Scientist: An arginine stands out on a strand of alginate biosynthesis protein AlgA from Variovorax, in the site our nanobody faces.

The target is MKPGEALSLQYHHKRAEHWVVVQGTAIVQIGDVEHKTLPGEYRYIPLKEKHRLTNIGQDELVLIEVQCGSYLGEDDIVRLVDTYGRV

The starting binder is QVQLVESGGGLVQPGGSLRLSCVASGFTSGDYLDNWFRQAPGKEREFVAGVFSDSGRTYYADSVKGRFTVSRDDAKNTVYLQMNSLKPEDTGVYYCKRHYPDSGEELWGQGTQVTVSS

Predicted structure:
């Protein structure tokens, strides 16, 4: 992820996620709270919690994601903007 | 179809202020992150500030935090960068960029020159 890029605001029904920043500086939005996250730091993203990753650093953001839950399919995603903006 | 045009650059003394504008022309829809980047001569382009279209949440590079303010005027399709307490190291070409998180698409303006010198 390059500087000034972000993922869509999203959540999952059947999985939680563990995010570990390897390189760069992230803002991790979890619910309505933002967390500045540096290399070696981690965040836990509960089931059904909205979240967004934003790169506010000057370097490429490299992150390790571990998905845990009863279903790990790529179709278990709800994008909040897609819910409203696509109609 | 959307084009970004920056303006408001110029020459200013250290400690001075400038306000940059980025006007988006064309049809605008969806969720996007509008960014300011800058590039000093001989250096790589660096992130300065950003603002989300959906929430208005703002983000700043550490080097400008507390001195620069990014904002939006949705009625004018314009993003502003208020630059206060300018330093010689703020010199460069300032670019507006629009990033669409859902597609990964990005749009760039052509840039406006900011020079901070006595």
């Amino acid at each position: 992820m390059k500087p000034g890029e972000a993922l869509s605001l999203q959540y999952h029904h059947k999985r939680a996620e563990h995010w570990v920043v390897v390189q760069g500086t992230a803002i991790v939005q979890i619910g309505d709270v933002e967390h500045k996250t540096l290399p070696g730091e981690y965040r836990y993203i509960p089931l059904k919690e909205k979240h967004r990753l934003t790169n506010i650093g000057q370097d490429e953001l490299v992150l390790i994601e571990v998905q845990c839950g009863s279903y790990l399919g790529e179709d278990d995603i709800v994008r909040l903007v897609d819910t409203y903006g696509r109609v | 179809q959307v084009q970004l045009v920056e303006s408001g650059g110029g020459l200013v003394q250290p400690g001075g202020s400038l306000r940059l504008s980025c006007v988006a022309s064309g049809f605008t829809s969806g969720d996007y992150l509008d960014n300011w980047f800058r590039q000093a001569p001989g250096k790589e382009r660096e992130f300065v500030a950003g603002v989300f279209s959906d929430s208005g949440r703002t983000y700043y590079a550490d080097s400008v935090k507390g001195r620069f303010t990014v904002s939006r005027d949705d009625a004018k399709n314009t993003v502003y960068l208020q630059m206060n307490s300018l330093k010689p190291e703020d010199t460069g070409v300032y670019y507006c960029k629009r990033h669409y998180p859902d597609s990964g698409e990005e749009l760039w303006g052509q840039g406006t020159q900011v020079t901070v010198s006595s």

Colleague: That is target Arg52, numbering each chain sequentially rather than by an antibody scheme. The structures are modelled, and every effect on binding is computed from them, not measured.

Scientist: The first trial makes binder swaps p.Asn35Ala, p.Arg57Asn and p.Tyr59Lys. What do they replace?

Colleague: Asn35 hydrogen-bonds to target Gly4's backbone, while Arg57 forms a salt bridge and Tyr59 a hydrogen bond with target Glu34. Predicted affinity decreases sharply. No reliable pose emerges, so blaming those lost bonds is an inference.

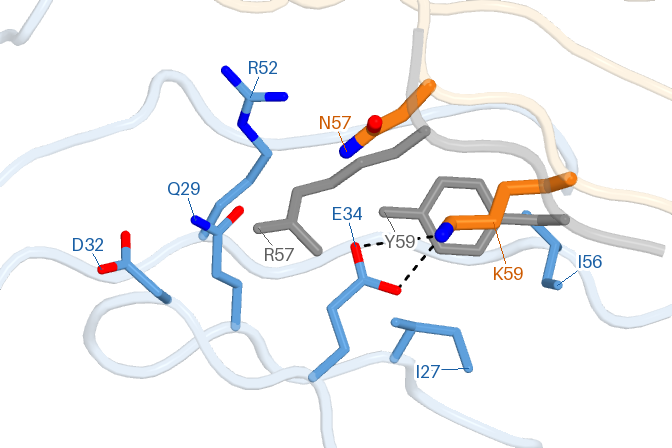
Binder p.Tyr59Lys and p.Arg57Asn, old side chains gray and new orange, with target Asp32, Glu34 and Ile56 in blue. Throughout, dashed lines are the polar contacts of just the one model drawn; some don't hold up in repeat predictions, and the text doesn't count them.

Scientist: The start remains the parent, our running best. What about p.Leu33Met, p.Tyr59Phe and p.His99Thr?

Colleague: Leu33 grazes the target, Tyr59 bonds to its Glu34, and His99 to its Ala6 backbone. This variant is predicted to bind worse. Its placement is uncertain, but losing the hydroxyl and imidazole may cost hydrogen bonds.

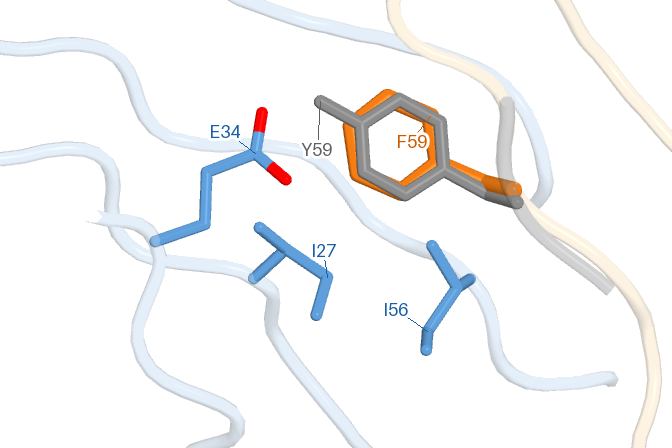
Binder p.Tyr59Phe with target Ile27, Glu34 and Ile56.

Scientist: And p.Phe52Trp with p.His99Arg?

Colleague: Binder Phe52 rests against target Ala6, Arg52 and Thr54, and His99 against target Glu5. The pair comes out far behind in the prediction, without a dependable pose. Perhaps the larger side chains crowd the site.

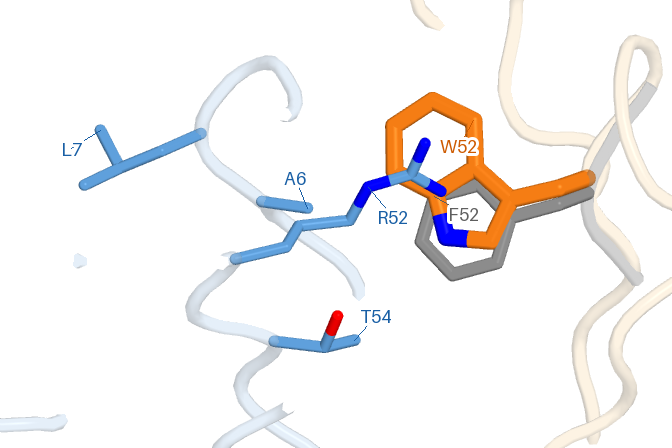
Binder p.Phe52Trp with target Ala6, Arg52 and Thr54.

Scientist: How about p.Phe52Glu, p.Lys97Tyr and p.Pro101Met?

Colleague: Besides Phe52's packing, this involves Lys97, which skims target Pro3 to Glu5, and Pro101, which touches target Ala6 and Leu7. Predicted affinity decreases greatly. The geometry is unresolved, though burying glutamate in place of a ring could be costly.

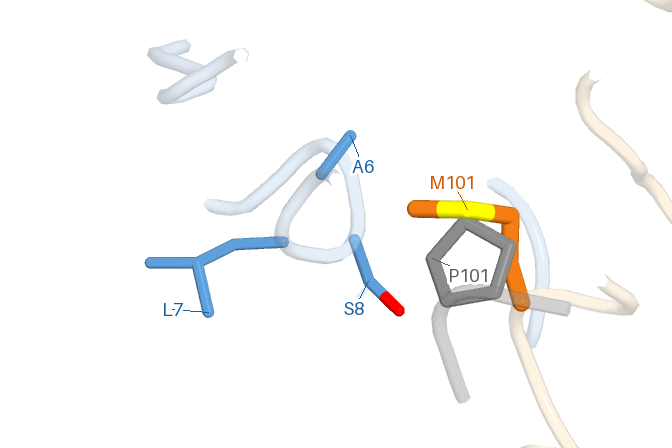
Binder p.Pro101Met, overlaid on the parent's pose, with target Ala6, Leu7 and Ser8.

Scientist: Suppose p.Phe52Glu comes with p.Asp102Leu instead?

Colleague: Phe52 packs as before, and Asp102 lies near target Asp82, a like charge. This too is predicted to bind much worse, with no trustworthy pose. The shared glutamate is suspect, but is never tested alone.

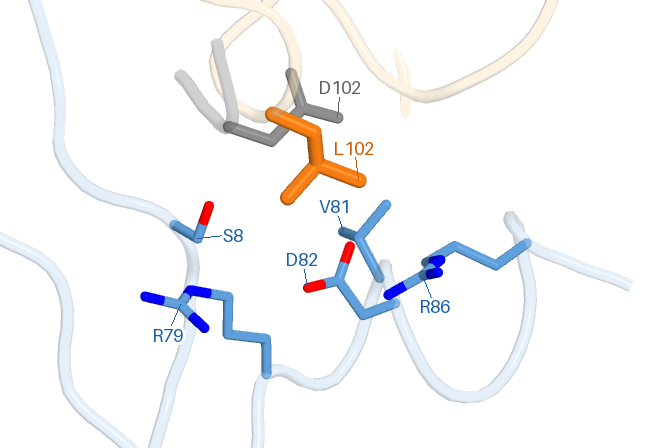
Binder p.Asp102Leu, overlaid on the parent's pose, with target Arg79, Val81 and Asp82.

Scientist: What do p.Phe52Tyr and p.Tyr59His do?

Colleague: Phe52 touches target Ala6, Arg52 and Thr54; Tyr59 covers target Ile27, Glu34 and Ile56. Predicted affinity is about unchanged, so the parent stays. Tyr52 leaves Ala6 but hydrogen-bonds to Thr54, while His59 keeps the packing without the Glu34 bond. Gains and losses may cancel.

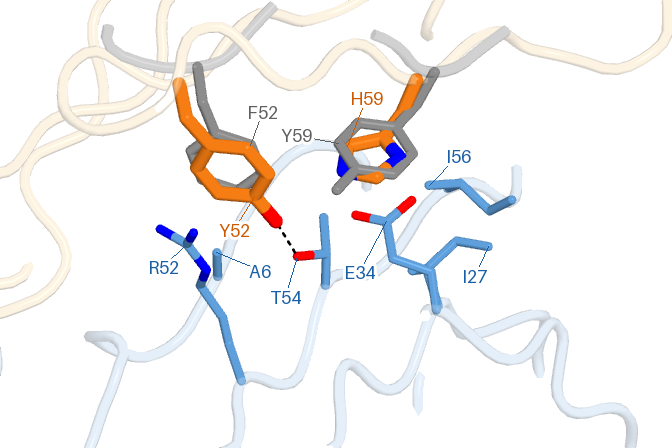
Binder p.Tyr59His and p.Phe52Tyr with target Glu34, Arg52 and Thr54.

Scientist: And p.Arg57Lys with p.Asp102Ser?

Colleague: Arg57 bonds to target Glu34 and the Asp32 backbone; Asp102 neighbours target Asp82. The prediction comes out about level, and neither swap is kept. Lys57 merely touches Glu34, and Ser102 hardly meets the target. Reduced repulsion might offset the lost bonds.

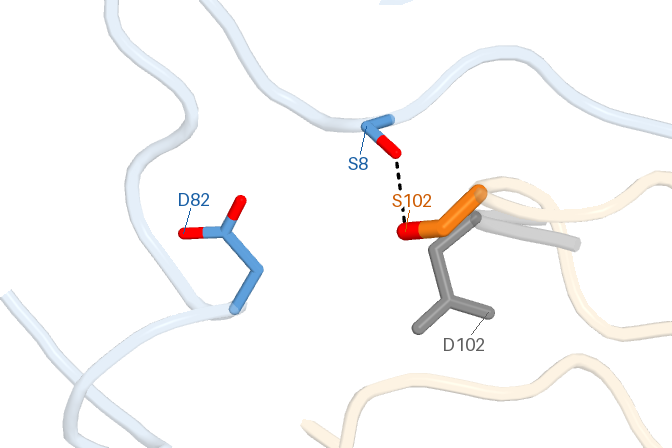
Binder p.Asp102Ser with target Ser8 and Asp82.

Scientist: What happens with p.Leu33Ala, p.Asp54Ser and p.Tyr59Thr?

Colleague: Leu33 makes glancing contact, Asp54 pairs with target Arg52, and Tyr59 covers target Ile27, Glu34 and Ile56. Predicted affinity decreases steeply. No pose is convincing, but shrinking all three plausibly removes too much contact.

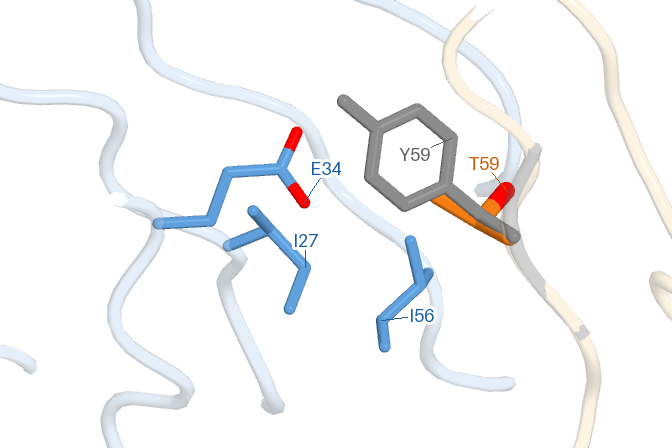
Binder p.Tyr59Thr, overlaid on the parent's pose, with target Ile27, Glu34 and Ile56.

Scientist: And p.Phe52Ile with p.Asp54Lys?

Colleague: Both old residues meet target Arg52, by packing and a salt bridge respectively. The variant comes out behind in the prediction. Its pose is unsettled, though lysine might repel that arginine.

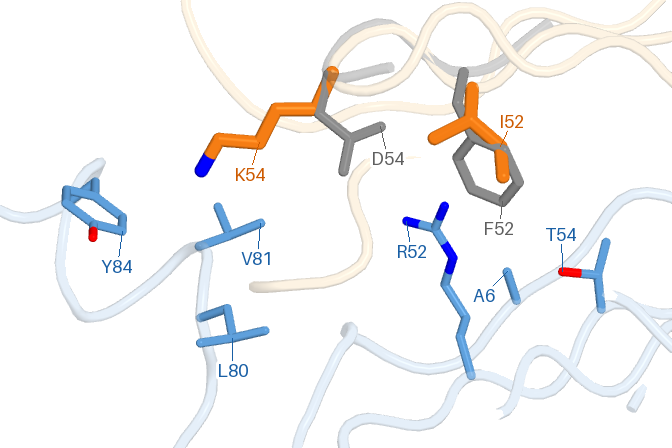
Binder p.Phe52Ile and p.Asp54Lys, overlaid on the parent's pose, with target Arg52, Thr54 and Val81.

Scientist: What about p.Asp54Leu with p.Pro101Thr?

Colleague: Asp54 holds that salt bridge, and Pro101 lies against target Ala6 and Leu7. Predicted affinity increases, making this the parent. Leu54 meets target Val81, Thr101 adds a backbone-to-backbone hydrogen bond with target Ser8, and binder Lys97 gains one to target Gly4's backbone. Unlike proline, threonine has a backbone NH to donate, which may help, though either swap could be responsible.

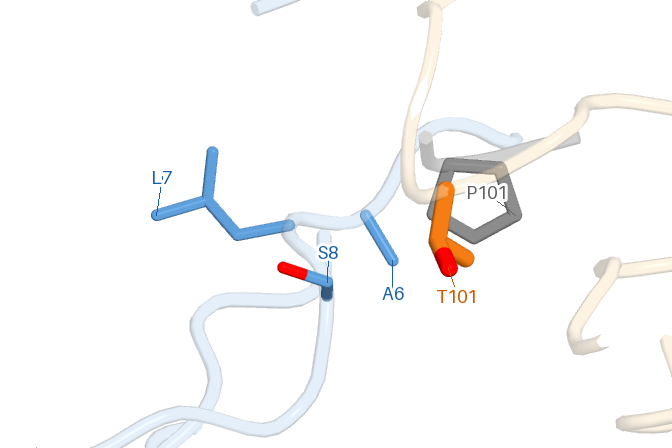
Binder p.Pro101Thr with target Ala6, Leu7 and Ser8.

Scientist: From there, p.Tyr59Lys and p.Thr101Asp?

Colleague: Tyr59 contacts target Glu34 and Ile56, and Thr101 follows target Ala6 to Ser8. The result is predicted to bind far worse and cannot be placed reliably. Charges may suit these partly nonpolar surfaces poorly.

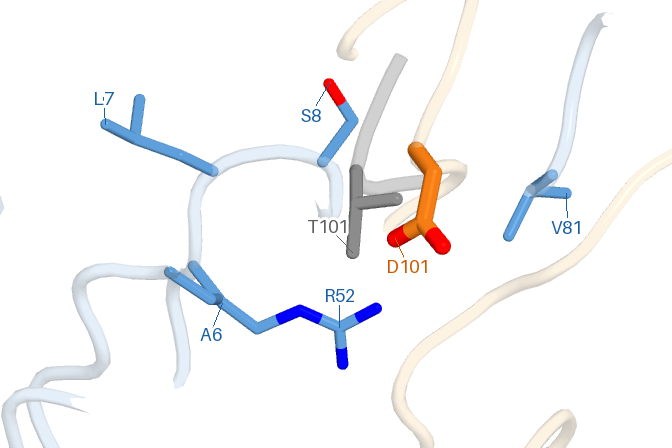
Binder p.Thr101Asp, overlaid on the parent's pose, with target Ala6, Leu7 and Ser8.

Scientist: How do p.Asp102Ile and p.Glu106Asp fare?

Colleague: Asp102 now only brushes target Ser8, Arg79 and Asp82, and Glu106 sits near target Glu5. The pair comes out ahead in the prediction and is carried forward. Ile102 nestles against target Arg79 and Val81, and binder Phe37 and Lys97 gain packing against target Gly4. Asp106 still faces a like charge, so added packing seems the likelier reason.

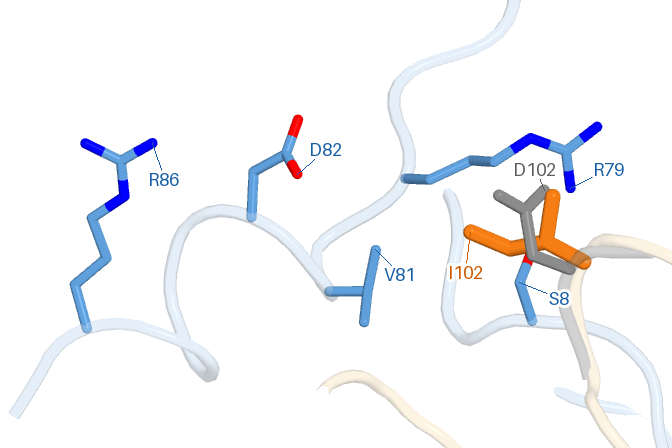
Binder p.Asp102Ile with target Arg79, Val81 and Asp82.

Scientist: And p.Leu33Phe, p.Phe52Ile and p.Tyr100Asp?

Colleague: Leu33 now touches target Gly4, Phe52 covers target Ala6, Arg52 and Thr54, and Tyr100 has no consistent partner. This is predicted to bind better and becomes the parent. Phe33 spans target Gly4 to Ala6, Thr54 and Ile56, while Ile52 keeps only Arg52 and Asp100 stays unengaged. Binder Asp31 gains a bond to target Leu9's backbone. The new ring may fill space the old one vacates, which could help explain why Ile52 fares differently here.

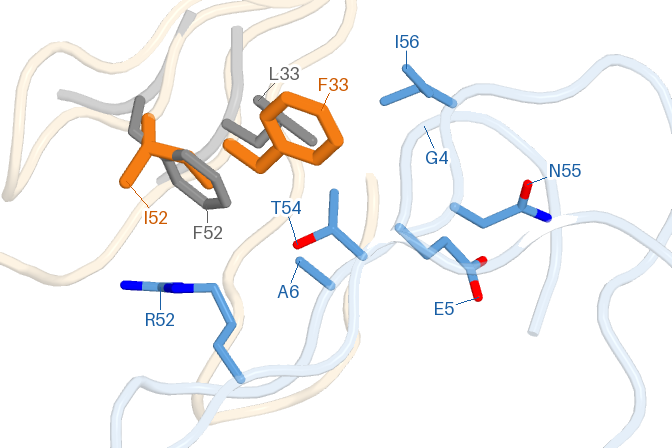
Binder p.Leu33Phe and p.Phe52Ile with target Gly4, Ala6, Arg52 and Thr54.

Scientist: What of p.Asp31Gln, p.Phe33Leu and p.Arg57Ile?

Colleague: Asp31 and Arg57 form salt bridges with target Arg52 and Glu34 respectively, and Phe33 supplies that broad packing. Predicted affinity decreases markedly. Without a credible pose, I can only suspect the combined loss of charge pairs and ring.

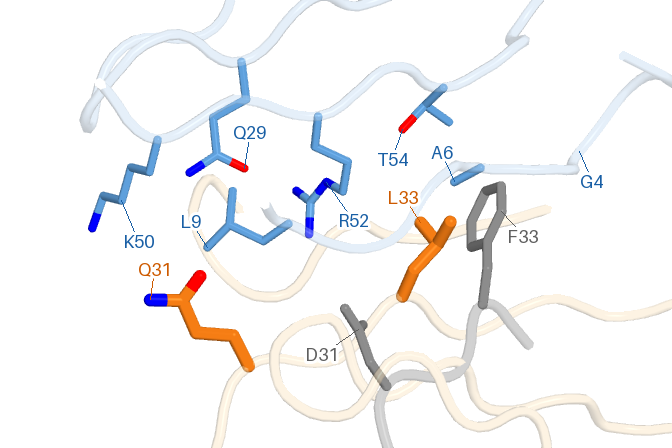
Binder p.Phe33Leu and p.Asp31Gln with target Ala6, Leu9 and Arg52.

Scientist: And p.Leu54Asp with p.Thr101Leu?

Colleague: Leu54 touches target Val81, and Thr101 bonds to target Ser8. These come out behind in the prediction. Asp54 regains its salt bridge with target Arg52, but binder Asp31 loses its own, along with its bond to target Leu9. Leu101 lacks the Ser8 bond, and binder Phe33 leaves target Ile56. The restored bridge apparently cannot compensate.

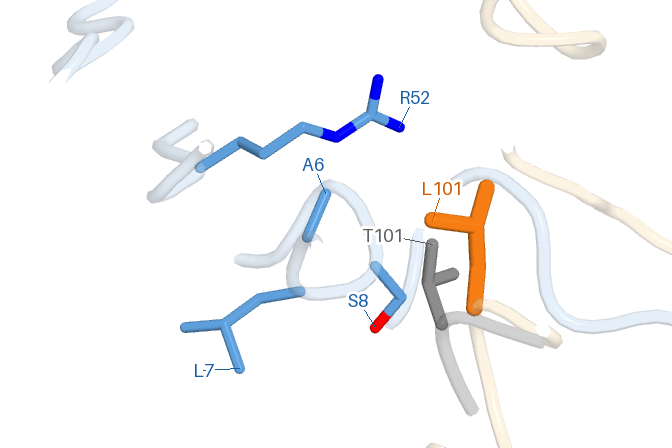
Binder p.Thr101Leu with target Ala6, Leu7 and Ser8.

Scientist: What if p.Leu54Asp accompanies p.His99Phe?

Colleague: Leu54 meets target Val81, and His99 bonds to target Ala6's backbone. Predicted affinity decreases. Both replacements keep the packing, but phenylalanine's ring cannot make that bond. Binder Asp31 and Phe33 again lose target Leu9 and Ile56 respectively, which may implicate the shared Asp54.

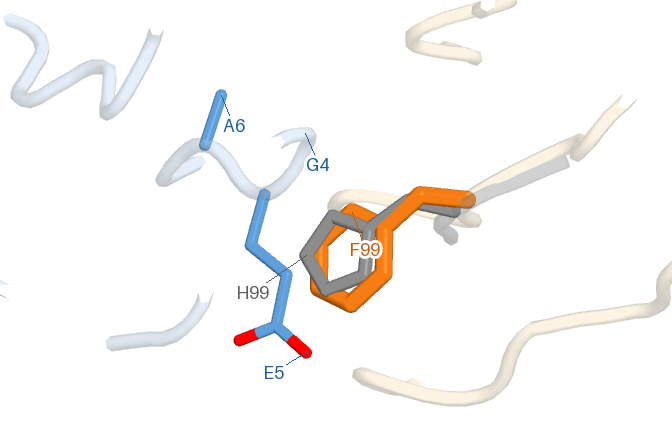
Binder p.His99Phe with target Gly4, Glu5 and Ala6.

Scientist: Which design is best overall?

Colleague: The thirteenth trial's, predicted to bind far better than the start. It carries p.Leu33Phe, p.Phe52Ile, p.Asp54Leu, p.Tyr100Asp, p.Pro101Thr, p.Asp102Ile and p.Glu106Asp.

Its sequence is QVQLVESGGGLVQPGGSLRLSCVASGFTSGDYFDNWFRQAPGKEREFVAGVISLSGRTYYADSVKGRFTVSRDDAKNTVYLQMNSLKPEDTGVYYCKRHDTISGEDLWGQGTQVTVSS

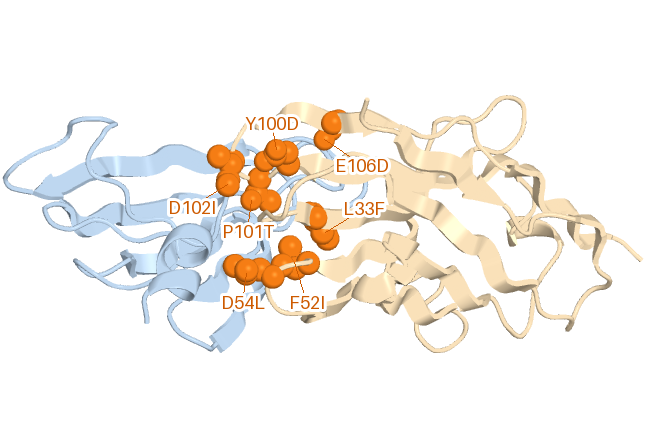
The final complex, target pale blue and binder pale orange, with side chains changed from the start as orange spheres.

Scientist: So what does this target want from a binder?

Colleague: The predictions favor hydrogen bonds to the target backbone from Pro3 to Leu9, supplied by binder Asp31, Asn35, Lys97, His99 and Thr101. They favor aromatic packing from binder Phe33, paired with the smaller Ile52, alongside framework Phe37 and Phe47. Nonpolar binder Leu54 and Ile102 suit target Val81 and Arg79. Binder Asp31 answers target Arg52's charge, while binder Arg57 and Tyr59 engage target Glu34.

Since swaps come in groups, the cautions are tentative. On the binder, the predictions disfavor glutamate at 52, a charge at 54, losing the ring at 59 and replacing His99.